# Nanobody design against a bacterial ACT domain-containing protein

Target, a bacterial ACT domain-containing protein: MAFRIRRVEYFYATVQDQPGEGYKLLSLLADLGINLLAFTAIPVGPLRTQLTLFPEDSGKMESEVKKSGLVLDGPHRALLVQGDDELGALATVHERLYEANVNVYASSAVTDGRGNYGYILYVRPEEYERAATALEV

Starting nanobody (numbered sequentially, not by an antibody scheme): EVKLVESGGGLVQPGGSLRLSCAASGSTERFQVMGWYRQTPGKQRDLVADIALSGSTSYGDSVKGRFTISRDNTKNTVYLQMNSLKPEDTAVYYCYGYLGPGRDYWGQGTQVTVSS

Backbone model:
């Protein structure tokens, strides 16, 4: 039973809350050969959706975005926990962050349905290095 | 500590104009969305206008063509120019700022009263 913790980066795109807006962006990224570790869409007020994009290769995303003229805000930093679907491992991660006085202000977890999960932890920029140190990454 | 402070509210006659300002402090990050909501007693806050970091704007149907939102990203400040004001525009206007998931911020509100 094991889990890994890694530093990851993400980018924001804020789009109108209309059919097809997320599809257009994802299609562009696919055409550019940019793979994502994670993707979320969260409403911001009644008329907008914020897309959060976690590229596998942040440098490639930055390079291709610059060439394409696509407007994204980032990079922003987060932490990714990967491993077996075990609640004890997630509790251990949160305990370490609590002991280091780090606030996780948002998080998301997803399983592939085959016993593997990914768990994204958002921390404030000024606490990021302390969080990474507490999690030994 | 992130803080949003509104100014520019007050009493105005129908057909008049007001300019609201909201300054954000306490963050080195840029707000992904800034905007204005309004609320009358007993009702939910309604979107008046918002503006994304890109400059993209959105407006509530009742204010389109009369209100203009703008932002100064170098000062983390958002403005609402309100023209052709109507009694229906009477409300408390709240500044809104969004830095990311779980990081929504609201001002304390400024009263706008449109009365003949």
């Amino acid at each position: 039973m094991a889990f890994r913790i890694r530093r990851v980066e993400y980018f924001y795109a804020t789009v109108q809350d209309q059919p097809g807006e997320g599809y257009k962006l994802l299609s562009l990224l696919a055409d550019l050969g940019i793979n994502l570790l994670a993707f979320t869409a969260i409403p911001v007020g009644p008329l907008r959706t914020q897309l959060t994009l976690f590229p596998e290769d942040s440098g490639k995303m930055e390079s291709e975005v610059k060439k394409s003229g696509l407007v994204l805000d980032g990079p922003h930093r987060a932490l990714l926990v990967q491993g077996d679907d075990e609640l004890g491992a997630l509790a251990t991660v949160h305990e370490r962050l609590y002991e280091a006085n780090v606030n996780v202000y948002a998080s998301s977890a997803v399983t592939d349905g085959r016993g593997n999960y990914g768990y994204i932890l958002y921390v404030r920029p000024e606490e990021y290095e302390r969080a990474a140190t507490a999690l030994e990454v | 500590e992130v803080k949003l402070v509104e100014s520019g509210g007050g009493l105005v006659q129908p057909g008049g104009s007001l300019r609201l300002s909201c300054a954000a402090s306490g963050s080195t990050e840029r707000f992904q969305v800034m905007g204005w909501y309004r609320q009358t007693p007993g009702k939910q806050r309604d979107l008046v206008a918002d503006i994304a970091l890109s400059g993209s704007t959105s407006y509530g149907d009742s204010v389109k063509g009369r209100f203009t939102i703008s932002r100064d990203n170098t000062k983390n400040t958002v403005y609402l120019q309100m023209n052709s004001l109507k009694p229906e525009d009477t409300a408390v206007y709240y500044c809104y700022g969004y830095l990311g998931p779980g990081r929504d911020y609201w001002g304390q509100g400024t009263q706008v009263t449109v009365s003949s």

All structures and binding outcomes here come from computation, not from experiments.

## Round 1: Q32N

Predicted binding with Q32N worsens. In the binder's CDR1, Gln32 rests against target Tyr12 and Asp73 and hydrogen-bonds to the latter. The shorter Asn32 keeps Tyr12 but bonds to target Thr14 and Gln50 instead. Losing Asp73 may cost more than the new bonds return, and the starting design stays.

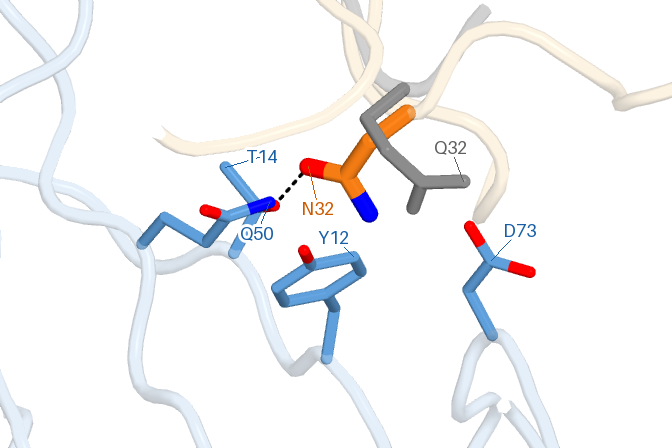
Q32N near target Tyr12, Thr14, Gln50 and Asp73, with the old side chain in gray, the new one in orange and target residues in blue. Each close-up shows one of several predicted models, with close polar atoms joined by dashes; the description keeps to bonds found in a majority of the models.

## Round 2: Q32N/L53F/Y98R

The likely effect of Q32N/L53F/Y98R is that binding gets stronger, making this the best design so far. Binder Asn32 now hydrogen-bonds to target Asp73 as well as Thr14 and Gln50. In CDR2, Leu53 meets only target Asp73, whereas the broader Phe53 also covers Val71 and Leu72. In CDR3, Arg98 stays against target Val44 and trades the tyrosine's bond to Gln50 for one to the backbone of target Pro43.

Since Q32N alone does worse, the gain probably depends on one or both of its companions, but their shares cannot be separated. All three changes carry forward.

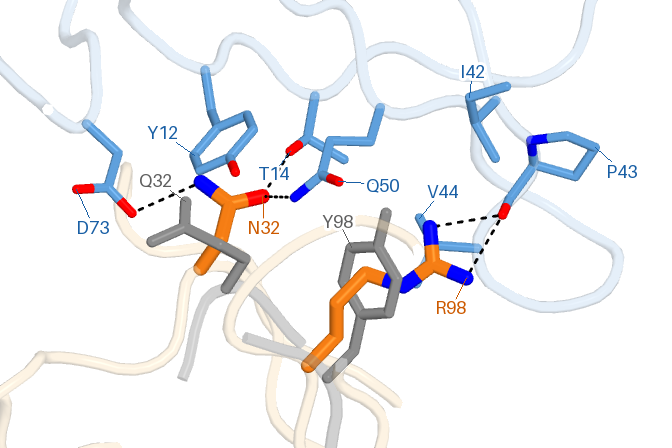
Q32N and Y98R with target Tyr12, Thr14, Pro43, Val44, Gln50 and Asp73.

## Round 3: D50E

In the model, D50E seems to hurt binding badly, and it is dropped. Asp50, in the binder's CDR2, lies against target Arg48 and forms a salt bridge with it. With Glu50, the nanobody cannot be placed reliably on the target. Glutamate keeps the charge but adds a methylene, which suggests that this pairing depends on reach as well as charge.

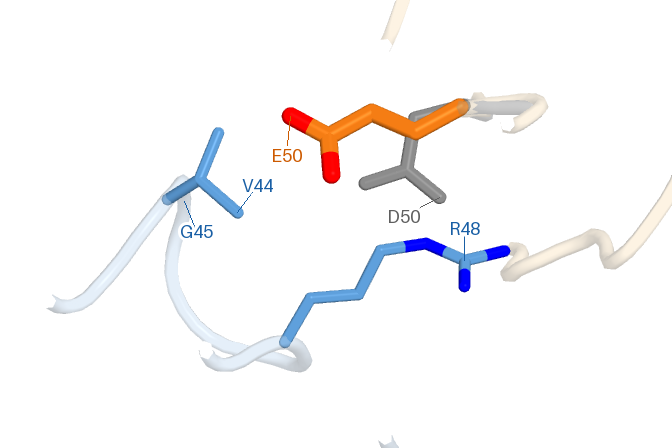
D50E laid onto the earlier design's pose, beside target Val44, Gly45 and Arg48.

## Round 4: F31H/S56G/Y59V

Modelled binding with F31H/S56G/Y59V worsens, so none of these is kept. Binder position 31 makes no lasting target contact as either residue, and Val59 gives up the faint contact of Tyr59 with target Leu47. Gly56 retains a backbone hydrogen bond to target Arg48 but lacks the serine's additional bond. That loss is a plausible cause, though the other changes could affect the binder's own shape.

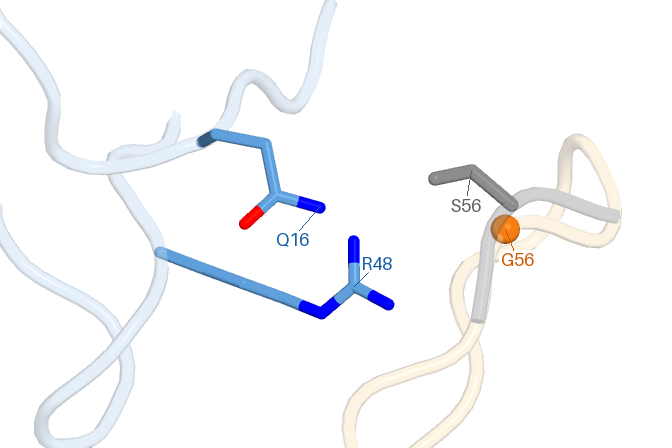
S56G with target Gln16 and Arg48.

## Round 5: D50Y

The expected effect of D50Y is that binding gets much weaker. No dependable binding arrangement emerges, and binder Asp50 stays. Tyrosine cannot replace the salt bridge to target Arg48, and its ring may be too bulky for the space that aspartate fills.

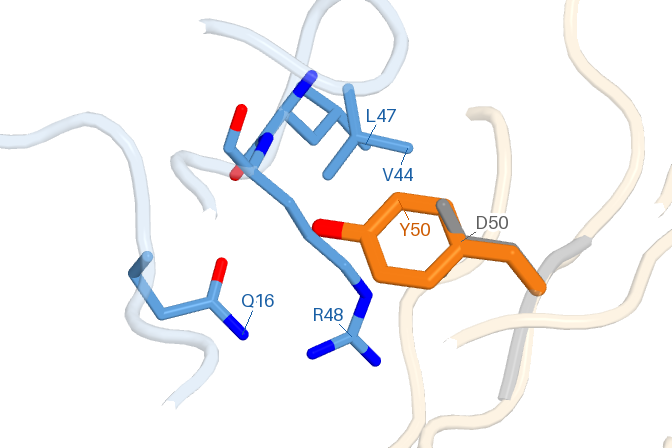
D50Y laid onto the earlier design's pose, near target Gln16, Val44, Leu47 and Arg48.

## Round 6: R98L

R98L seems to hurt predicted binding and is not kept. Binder Leu98 still sits against target Val44, but its side chain cannot donate the hydrogen bond that Arg98 makes to the backbone of target Pro43. Nonpolar contact alone appears to be worth less here than a long side chain with a polar tip.

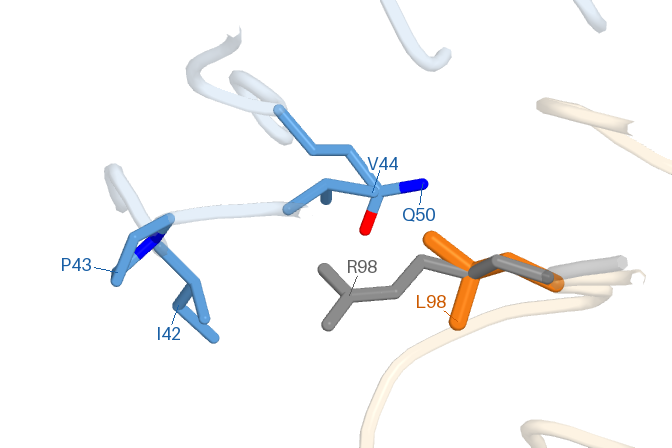
R98L with target Ile42, Pro43, Val44 and Gln50.

## Round 7: D50S

Computed binding with D50S worsens sharply, leaving the binder's placement uncertain, and the change is discarded. Serine is small, so crowding cannot explain every loss at binder position 50. A longer acid, a large aromatic and a small neutral residue all fare poorly, suggesting that target Arg48 needs a negative charge at the distance aspartate provides.

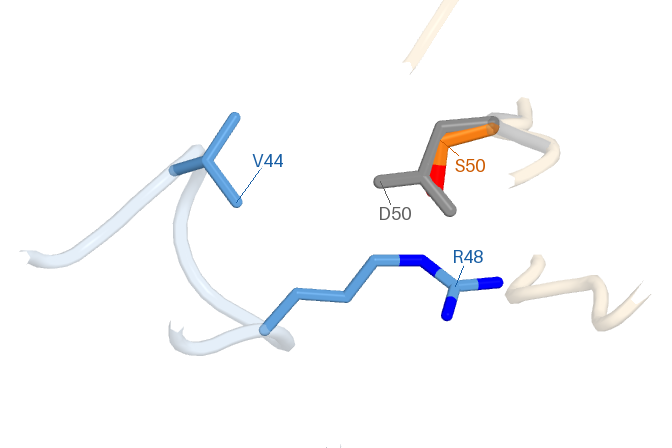
D50S laid onto the earlier design's pose, beside target Val44 and Arg48.

## Round 8: G100H

The predicted effect of G100H is that binding gets stronger, and it joins the best design so far. Gly100, in the binder's CDR3, only grazes target Tyr12 and Gln50. His100 hydrogen-bonds to Tyr12 and lies against both that ring and target His76. Binder Asn32 and Pro101 also settle against target Gln50. A polar ring probably suits this aromatic patch because it fills space that glycine leaves empty while offering a hydrogen bond.

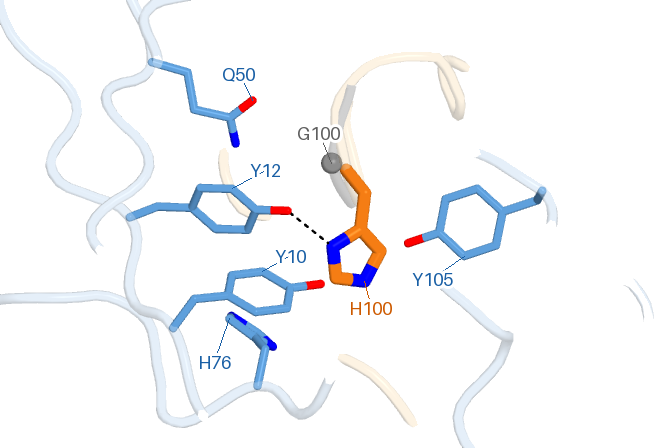
G100H with target Tyr10, Tyr12, Gln50, His76 and Tyr105.

## Round 9: I51T/S58L/Y96H

As modelled, I51T/S58L/Y96H seems to hurt binding severely, and the set is dropped. Beforehand, binder Ile51 just brushes target Arg48, Ser58 hydrogen-bonds to that arginine and touches target Leu47, and Tyr96 leans on target Val44. The variant yields no trustworthy complex, so its contacts are unknown. Removing the serine hydroxyl, shrinking the ring or disturbing the binder's core through Thr51 could each contribute.

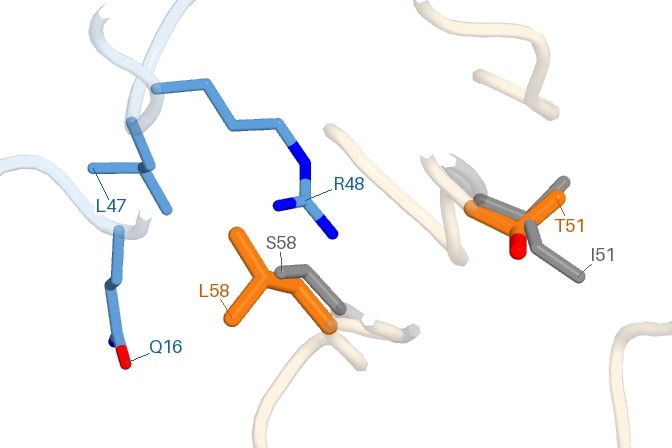
S58L and I51T with target Gln16, Leu47 and Arg48.

## Round 10: E29R/A52T/R98Y

Predicted binding with E29R/A52T/R98Y worsens greatly, with no reliable docking, and nothing carries forward. In the best design so far, binder Glu29 touches target Pro125 and Ala52 touches target Thr14. Binder Arg98 lies along target Val44 and by now bonds to Gln50 as well as the Pro43 backbone. Restoring tyrosine may forfeit the backbone bond, but the charge reversal at 29 and the branched residue at 52 could matter as much.

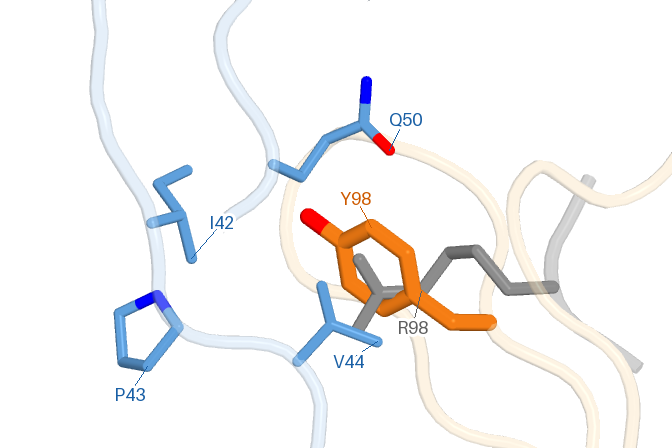
R98Y with target Ile42, Pro43, Val44 and Gln50.

## Round 11: S58V

The expected effect of S58V is that binding gets neither stronger nor weaker. Binder Val58 keeps the contact with target Leu47 and rests against target Arg48 instead of hydrogen-bonding to it. The added packing may offset the lost bond. With no clear gain, Ser58 stays.

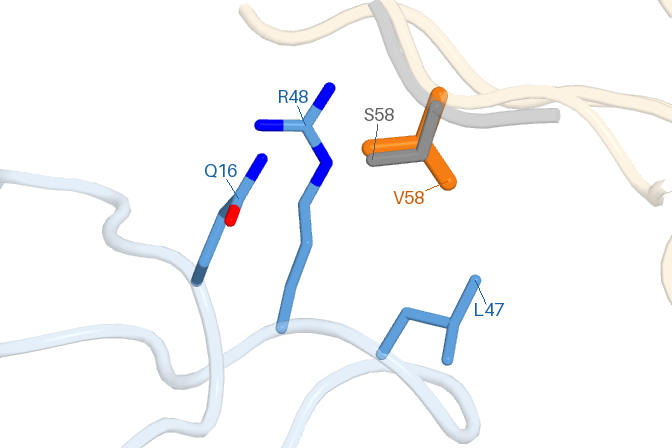
S58V with target Gln16, Leu47 and Arg48.

## Round 12: F53Y/S58A/P101I

F53Y/S58A/P101I seems to hurt computed binding a great deal and is set aside. Binder Tyr53 keeps target Asp73 but loses Val71 and Leu72, perhaps because a hydroxyl suits that nonpolar patch poorly. Ala58 cannot make the serine's bond to target Arg48. Ile101 keeps target Ile42 and gains a backbone hydrogen bond to Tyr12, but lacks the proline's packing against Tyr12 and Gln50.

Binder Asn32 also loses its bond to target Asp73, and Tyr96 leaves target Val44. These wider losses suggest a shifted interface that cannot be traced to any one change.

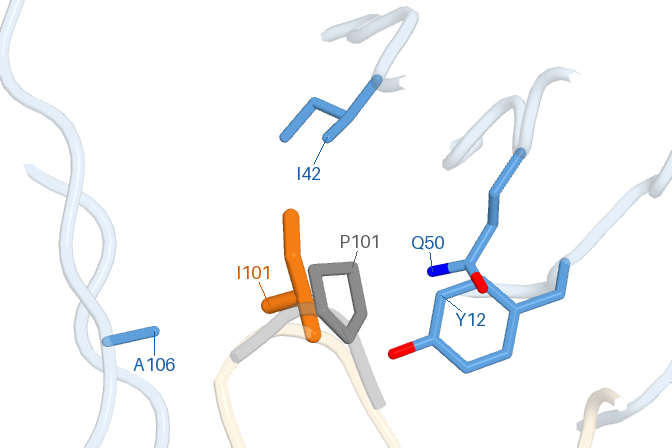
P101I with target Tyr12, Ile42, Gln50 and Ala106.

## Round 13: Y96V

Modelled binding with Y96V worsens drastically, so Tyr96 stays. This tyrosine, at the base of the binder's CDR3, presses against target Val44, and with valine the model finds no convincing fit. The short side chain probably cannot span the gap. Histidine here may likewise have contributed to the loss in round 9.

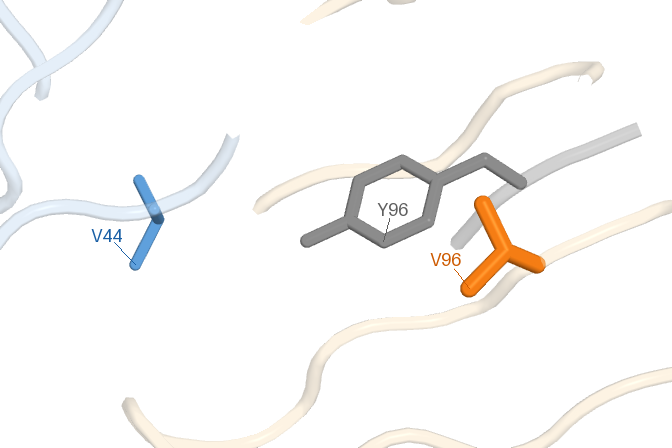
Y96V with target Val44.

## Round 14: A52D

The predicted effect of A52D is that binding gets stronger, and it enters the best design so far. Binder Ala52 simply touches target Thr14. Asp52 keeps that contact, adds a hydrogen bond to Thr14, and lies against target Arg48 in a salt bridge. Binder Asn32 gives up its bond to Thr14 and its packing against target Gln50. A second carboxylate at Arg48, alongside binder Asp50, appears to outweigh those losses.

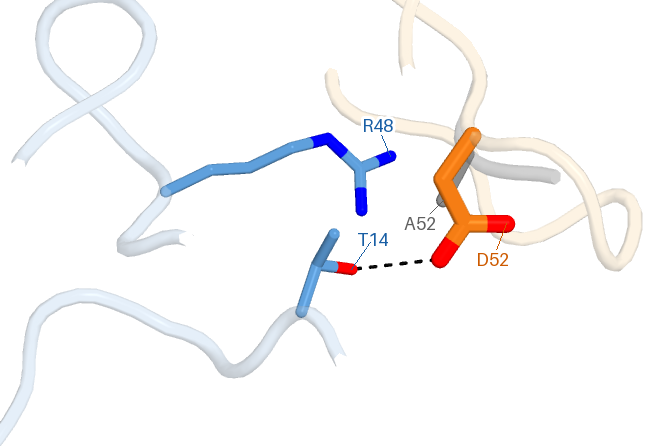
A52D with target Thr14 and Arg48.

## Round 15: N32W

In the prediction, N32W seems to hurt binding, and Asn32 stays. Binder Trp32 spreads across target Tyr12, Thr14, Val44, Gln50 and Asp73, but lacks the asparagine's hydrogen bonds to Gln50 and Asp73. Binder Val33 and Asp52 lose their packing against target Val44 and Thr14, respectively, and Ser56 loses a bond to target Arg48. The large ring probably buys its contact at the expense of polar bonds and its neighbours' fit.

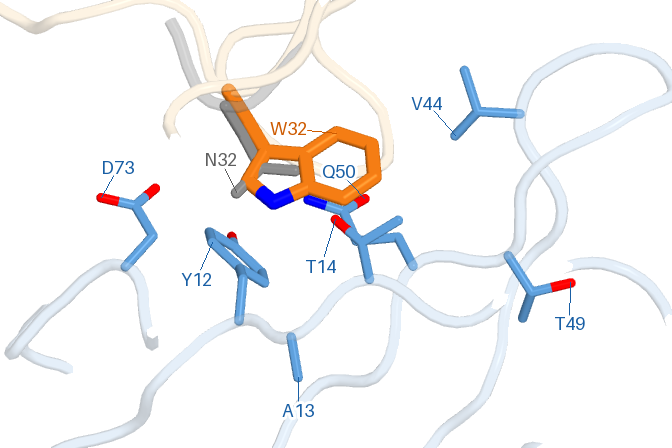
N32W with target Tyr12, Thr14, Val44, Gln50 and Asp73.

## Round 16: Y59G

Computed binding with Y59G holds. Binder position 59 only skims target Leu47 as either residue, so the ring seems to add little to the interface. Binder Ser56 loses a hydrogen bond to target Arg48 at no evident cost, which weakens the case that this bond explains round 4. The change is not adopted.

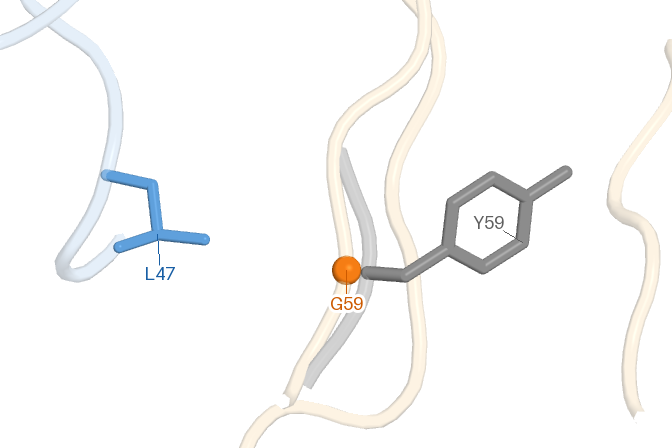
Y59G with target Leu47.

## Q32N/A52D/L53F/Y98R/G100H together

The best design overall comes from round 14. It is predicted to bind far better than the starting nanobody, and its interface is modelled with confidence.

Final sequence: EVKLVESGGGLVQPGGSLRLSCAASGSTERFNVMGWYRQTPGKQRDLVADIDFSGSTSYGDSVKGRFTISRDNTKNTVYLQMNSLKPEDTAVYYCYGRLHPGRDYWGQGTQVTVSS

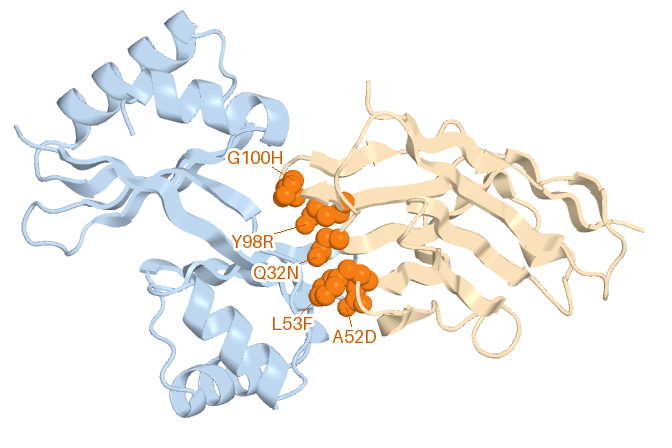
The whole final complex, with the target in pale blue, the binder in pale orange and side chains that differ from the start as orange spheres.

## What this target wants from a binder

The predictions favor short acidic side chains around target Arg48, supplied by binder Asp50 and Asp52. Along target Pro43 and Val44, they favor a large aromatic at binder position 96 and a long hydrogen-bond donor, arginine, at 98. Target Tyr12 and His76 suit a polar ring such as binder His100. A compact amide at binder position 32 bonds to target Gln50 and Asp73, although asparagine appears in an improvement only together with Phe53 and Arg98. Binder Phe53 covers target Val71 and Leu72, and Pro101 fits against target Tyr12 and Ile42, but neither position is tested alone.

Binder positions 58 and 59 look more tolerant. The predictions argue against replacing Asp50, even with glutamate, and against shrinking Tyr96 to valine or trading the hydrogen bonds at 32 and 98 for hydrophobic contact.